# Side-chain preferences at a nanobody interface with a Vibrio DUF2750 protein

The starting design is a 124-residue nanobody modelled against a DUF2750 domain-containing protein from Vibrio, possibly just one domain of it. Residues are numbered sequentially along each chain, without an antibody numbering scheme.

Target sequence: MSKLTSDVEQNLALFIQETKASELVWGLKNDEGWLACDSTEFENSEVMPFWSSEEEAKTHNVEEWADFEVLHIPLDIFVEDWLLTLAEDGVLIGANWNAQLDGKEIEPSDVAKLYLK

Starting nanobody: QVQLQESGGGLVQAGGSLRLSCAASEHTFIITAVGWFRQAPGKEREFVAAIDLLLRSTYYADSVKGRFTISRDNAKRTQYLQMSSLKPEDTAVYYCAAIGLYVPNGRTIEEIYWGQGTQVTVSS

Structure prediction before any mutation:
């Protein structure tokens, strides 16, 4: 059962809490690459969504994303390499989007700051 | 564009040791796996060692198991090959490699990136 709600700030807090505890971040990948999609908030921006647990990520490999598989990224690599590179590329982070795909689209540098506190 | 830069090659006597380094100098791509390959004169390029960074698994060619160790400093984006008990048949140009991911305009692309190589010569 999903822990994510309509409270996107609570879902972001859960993202940080659970990834710190497990030291893992979860995303979706198929043969063509890792999932990225168009931002709904910012024109001409892309977003890569991630989840704080395997179970939450698995709720999303359905319908148009059914050909994706759930994979993890070690947290240290996520913070030290992925966030830096995605910031350079201008790609936003989707953190713990719920089943309706509601969720924050966040600058990678702002995500990184949340791990420093 | 800048890709991978090897260093640490050279001439060493049999039984000796060397440490090779390889750095990705810019954050132009995300690295998901790293490795070392080598090519001796007149031979095809052969696998030496690799790390899958996501699975945190290491792999070695049988010819180097127990003598070579691959490692990585993720913060520095630098991989190392510690070579010990070197033999003349280890003489080769050593290439570092990485599987890199970058996101041009909303699509992720994975490619293999290669360094230019560093010479290791093991004399008897």
């Amino acid at each position: 059962m999903s822990k994510l709600t309509s409270d996107v700030e609570q879902n972001l807090a859960l993202f940080i809490q659970e990834t710190k505890a497990s030291e893992l971040v979860w995303g979706l990948k198929n043969d063509e690459g890792w999932l990225a999609c168009d931002s709904t908030e910012f024109e001409n921006s892309e977003v890569m969504p991630f989840w704080s647990s395997e179970e939450e990520a698995k709720t999303h490999n359905v319908e148009e994303w059914a050909d994706f598989e759930v994979l993890h990224i070690p947290l240290d690599i996520f913070v030290e390499d992925w966030l830096l590179t995605l910031a350079e590329d201008g790609v936003l982070i989707g953190a713990n989007w719920n089943a309706q795909l509601d969720g924050k689209e966040i600058e990678p540098s702002d995500v990184a700051k949340l791990y420093l506190k | 564009q800048v890709q991978l830069q090897e260093s640490g090659g050279g001439l060493v006597q049999a039984g000796g040791s060397l440490r090779l380094s390889c750095a990705a100098s810019e954050h132009t791509f995300i690295i998901t796996a790293v490795g070392w390959f080598r090519q001796a004169p007149g031979k095809e390029r052969e696998f030496v060692a690799a790390i899958d960074l996501l699975l945190r698994s290491t792999y070695y060619a049988d010819s180097v198991k127990g003598r070579f160790t691959i490692s990585r400093d993720n913060a520095k984006r630098t991989q190392y090959l510690q070579m010990s008990s070197l033999k003349p048949e280890d003489t080769a140009v050593y290439y570092c490699a990485a599987i890199g991911l970058y996101v041009p305009n909303g699509r992720t692309i994975e490619e293999i990136y290669w360094g230019q190589g560093t010479q290791v010569t093991v004399s008897s």

The nanobody's CDR1 lies along the helical target residues D81 to L86, with framework R77 forming a salt bridge to target D81. CDR2 meets target W34, H72 to P74, and D76, while CDR3 spreads across target K29, W34, M48, W82 and V91.

All structures and effects on binding are computed, not measured, and reflect a structure prediction model's assessment of the interface. Each variant adds one nanobody mutation to the working design, the best so far, and is compared with it.

## CDR1 and CDR3 around target W34 and W82

With F29T, the modelled interaction gets weaker. The phenylalanine only grazes target D81 and T85, and threonine grazes T85 alone. Nanobody H27 gains a hydrogen bond to T85, but nanobody I31 and N74 lose their contacts with target D81 and I77. The ring may matter mainly by supporting the shape of CDR1.

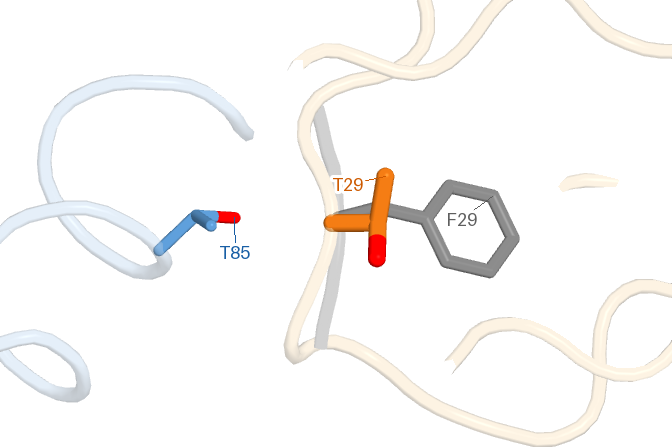
F29T beside target T85, with the old side chain in gray, the new one in orange and target residues in blue. In every panel, a dashed line is a polar contact in that particular model; a bond that most other predictions lack is treated as absent in the text.

T108I comes out behind in the prediction. Threonine rests against target G33, W34 and M48 and hydrogen-bonds to the W34 backbone. Isoleucine touches W34, A36 and M48 but has no hydroxyl to make that bond, a likely cause of the decline. Nanobody G106 also loses its backbone hydrogen bond to target E46.

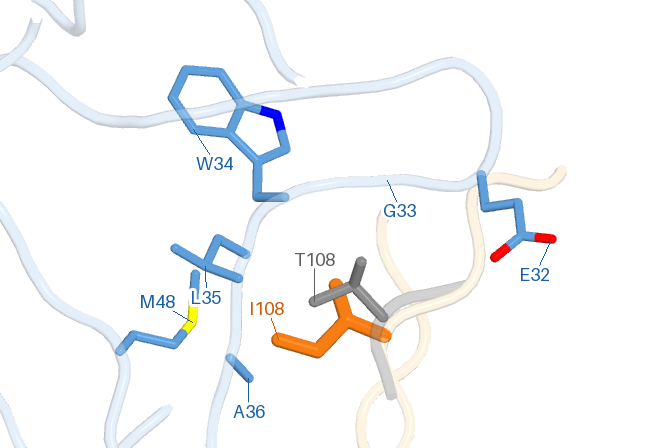
T108I with target G33, W34, A36 and M48.

The I30T variant is predicted to bind far more weakly. Isoleucine nestles against target W82, T85 and L86, whereas with threonine the model cannot place the nanobody reliably. A smaller, more polar side chain is probably a poor cover for this largely hydrophobic patch.

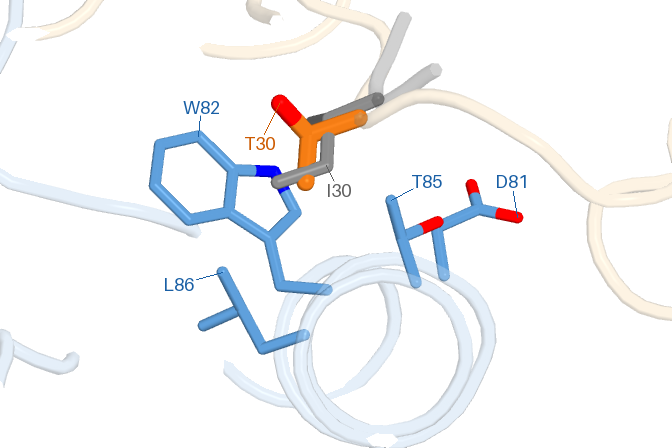
I30T with target D81, W82, T85 and L86.

L101K falls far behind in the prediction. Leucine sits against target W34 and W82, and the lysine variant yields no trustworthy binding arrangement. The likely difficulty is that a charged group must give up water to lie between these tryptophans.

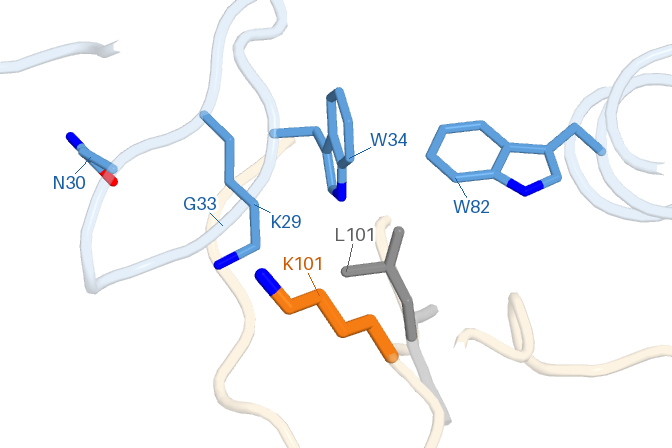
L101K near target K29, W34 and W82.

Predicted binding weakens with I31V. The backbone hydrogen bond from this position to target D81 disappears, leaving valine just brushing D81 and W82, and nanobody N74 loses contact with target I77. Valine has the same backbone atoms, so the shorter side chain presumably acts by changing how the loop sits.

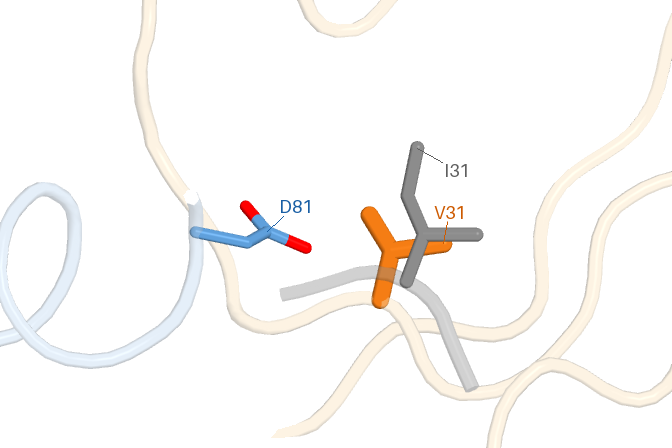
I31V beside target D81.

## CDR3 from target K29 to V91

V103I leaves the modelled interaction essentially unchanged. Valine touches target V91, and isoleucine touches L86 instead. Trading one hydrophobic partner for another seems to be an even exchange, and the starting design remains the working design.

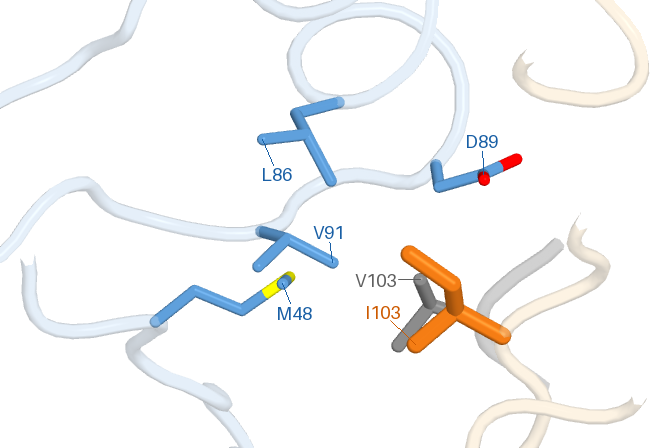
V103I among target M48, L86, D89 and V91.

With L101F, the modelled interaction gets stronger. Phenylalanine keeps leucine's contacts with target W34 and W82 and also reaches M48, suggesting that a broad, nonpolar ring fills this space better. Nanobody I109 gains contact with target E32, and nanobody E110 hydrogen-bonds to W34, although the I31 bond to target D81 and the N74 contact with target I77 are lost. L101F enters the working design.

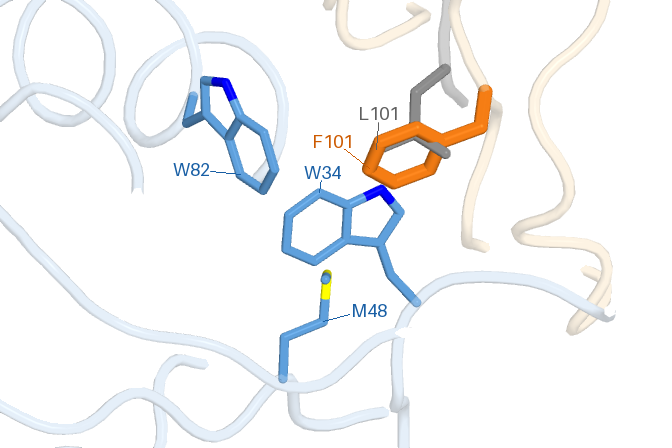
L101F with target W34, M48 and W82.

The prediction for Y102R is about level with the working design. Tyrosine leans on target D89, while arginine, despite its complementary charge, finds no lasting partner. Nanobody E110 gains a salt bridge to target K29, which may offset the loss. The mutation is not kept.

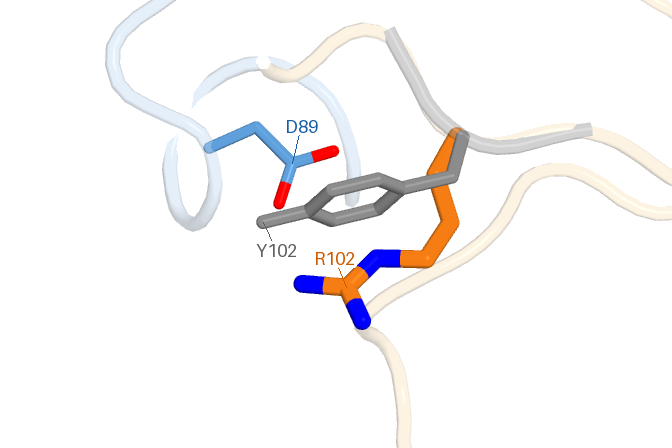
Y102R near target D89.

T108L is predicted to bind more weakly. In the working design, threonine touches target G33 and W34 and bonds to the W34 backbone through both its hydroxyl and its own backbone. Leucine gives up all of this and touches only A36. New contacts from nanobody T28 to target D89 and from nanobody E110 to target K29 evidently do not compensate.

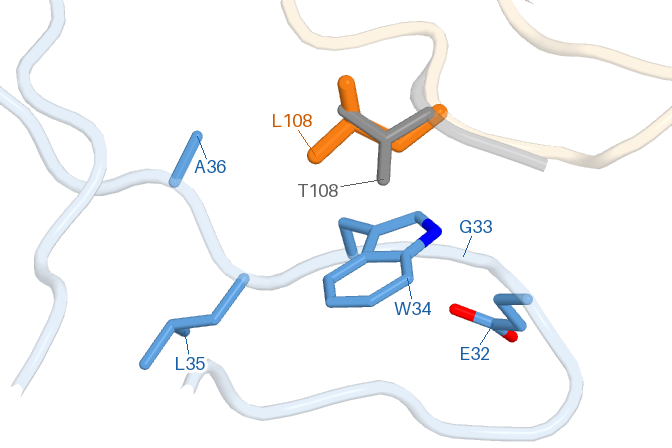
T108L alongside target residues E32 to A36.

## The target helix, the W34 backbone and H72

H27F makes no appreciable difference to predicted binding. Histidine lies against target L84, whereas phenylalanine only skims T85 and E88. The particular contact with L84 thus appears dispensable, and the working design keeps histidine.

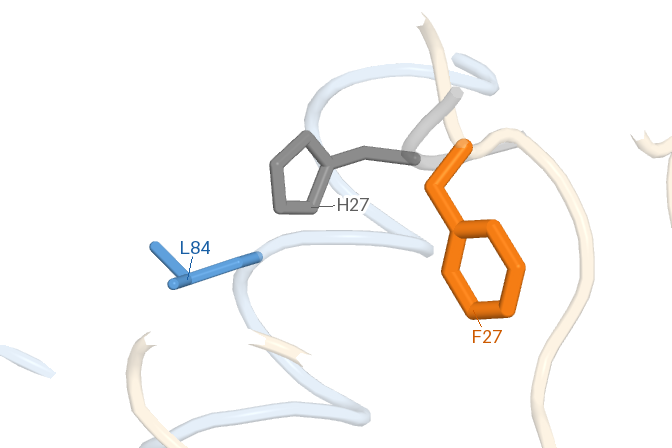
H27F beside target L84.

T108F comes out behind in the prediction. The ring spreads over target W34, A36, E46, M48 and V91, and the bond between backbones at W34 survives. Nanobody E110 also gains contacts, while nanobody V103 loses target V91. Like isoleucine and leucine, phenylalanine cannot supply threonine's side-chain hydrogen bond, which suggests that this bond is worth more than added hydrophobic surface.

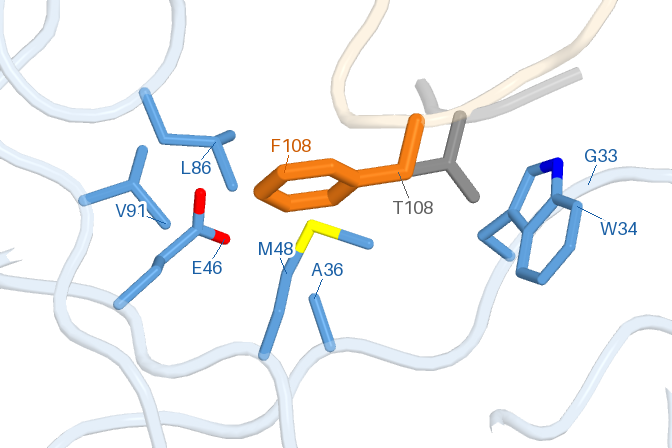
T108F with target G33, W34, A36, E46, M48 and V91.

The L55E variant is predicted to bind more tightly. This CDR2 leucine has no consistent target partner, and glutamate makes only glancing contact with target H72, so the contacts do not explain the gain. Glutamate may suit an exposed position or interact weakly with the histidine. L55E joins L101F in the working design.

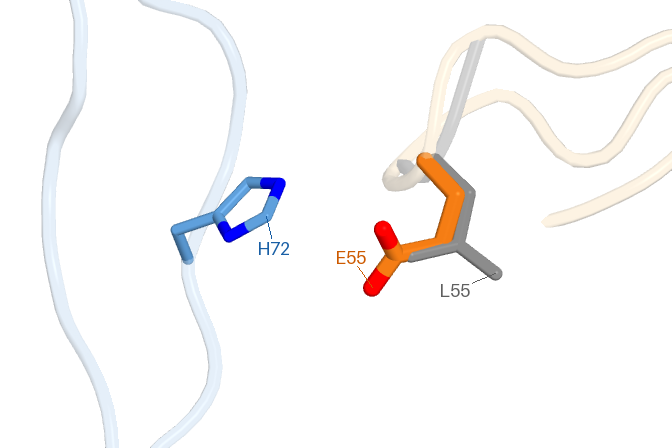
L55E near target H72.

H27S weakens the modelled interaction. Histidine now lightly touches target L84, T85, E88 and D89. Serine replaces these contacts with a backbone hydrogen bond to T85, and nanobody T28 gains contact with target E88. Since phenylalanine is tolerated here, a ring's bulk may be useful even when its contacts are loose.

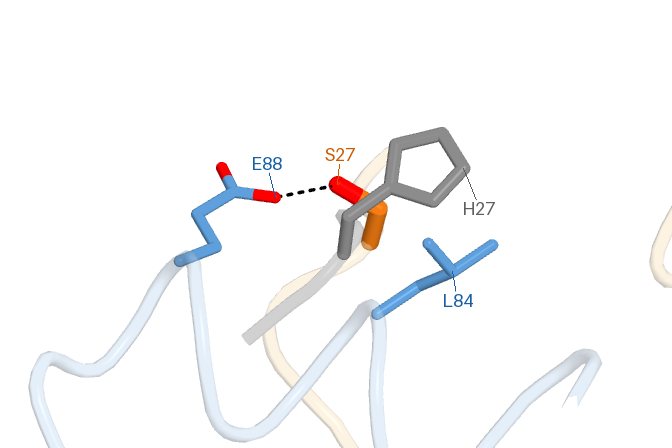
H27S with target L84 and E88.

## CDR3 around target M48

Restoring leucine with F101L, now in the presence of L55E, makes the modelled interaction much weaker. Phenylalanine spans target W34, M48 and W82, but leucine holds only W34. Nanobody V103 and P104 lose target M48 and D89 respectively, and nanobody T108 loses its backbone-to-backbone bond with W34, although E110 gains a salt bridge to target K29. The ring appears to seat much of CDR3.

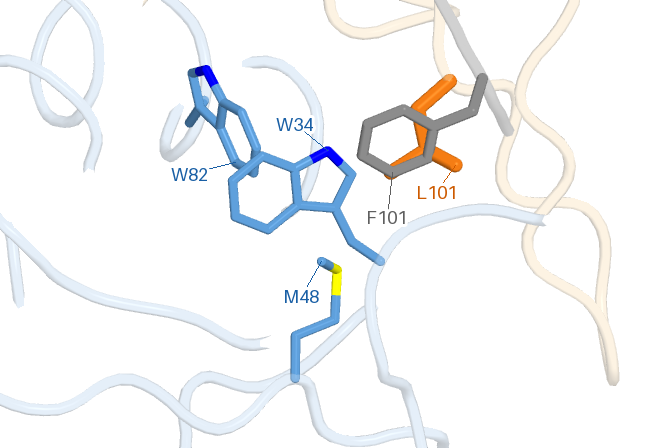
F101L with target W34, M48 and W82.

P104V comes out roughly even in the prediction. Proline rests on target D89 and V91, while valine merely grazes E46. Nanobody H27 gains a hydrogen bond to target T85, and nanobody T108 shifts from target G33 to M48, losing its backbone-to-backbone bond with W34. Nanobody E110 also loses target K29. The changes seem to balance, and proline stays.

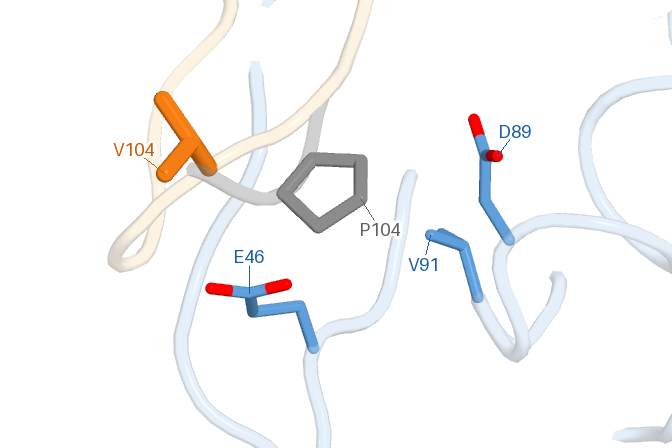
P104V among target E46, D89 and V91.

F101Y is predicted to bind more weakly. Tyrosine leaves target M48 and W82 and lies against K29, G33 and W34. Nanobody V103 loses M48 and nanobody T108 loses its backbone-to-backbone bond, while new contacts along the helix, including a salt bridge from nanobody R72 to target D81, do not make up the difference. The added hydroxyl probably fits poorly in the nonpolar site and displaces the ring.

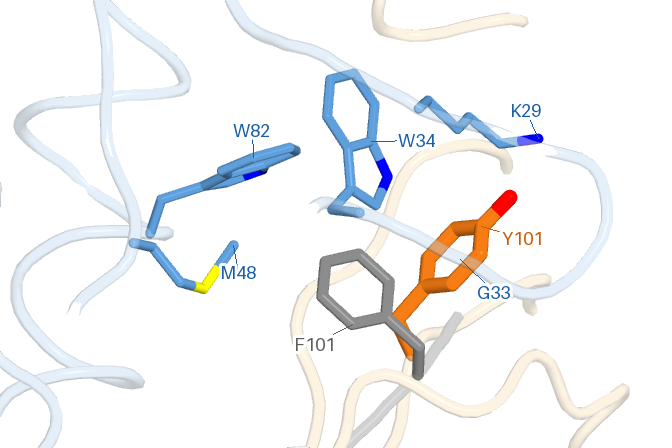
F101Y with target K29, G33, W34, M48 and W82.

## The resulting interface

The best design overall carries L55E and L101F. It is predicted to bind far more tightly than the starting nanobody, and its interface is modelled with confidence.

Final nanobody: QVQLQESGGGLVQAGGSLRLSCAASEHTFIITAVGWFRQAPGKEREFVAAIDLLERSTYYADSVKGRFTISRDNAKRTQYLQMSSLKPEDTAVYYCAAIGFYVPNGRTIEEIYWGQGTQVTVSS

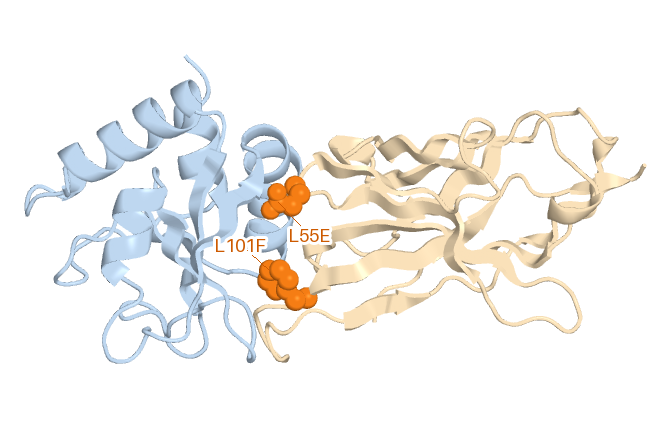
The whole final complex, with the target in pale blue, the nanobody in pale orange and the side chains that differ from the start as orange spheres.

The predictions favor a binder that covers the target's hydrophobic surface at W34, M48, W82 and L86. At nanobody position 101 they prefer phenylalanine to the smaller leucine, the hydroxyl-bearing tyrosine and the charged lysine. Position 30 calls for a hydrophobic side chain, with isoleucine far ahead of threonine. Position 108 calls for threonine, probably because its hydroxyl bonds to the target W34 backbone.

Around this core, the predictions favor keeping nanobody F29 and I31, a ring at position 27 and glutamate at 55. Positions 102, 103 and 104 each tolerate the one substitution tried. Nanobody L54 against target W34 and I73, and the salt bridges from nanobody R56 and R77 to target D76 and D81, are present in both the starting and final models but remain untested. The changes to avoid, according to the predictions, are added polarity at 30 or 101, smaller side chains at the CDR1 positions tested, and hydrophobic bulk in place of the hydroxyl at 108.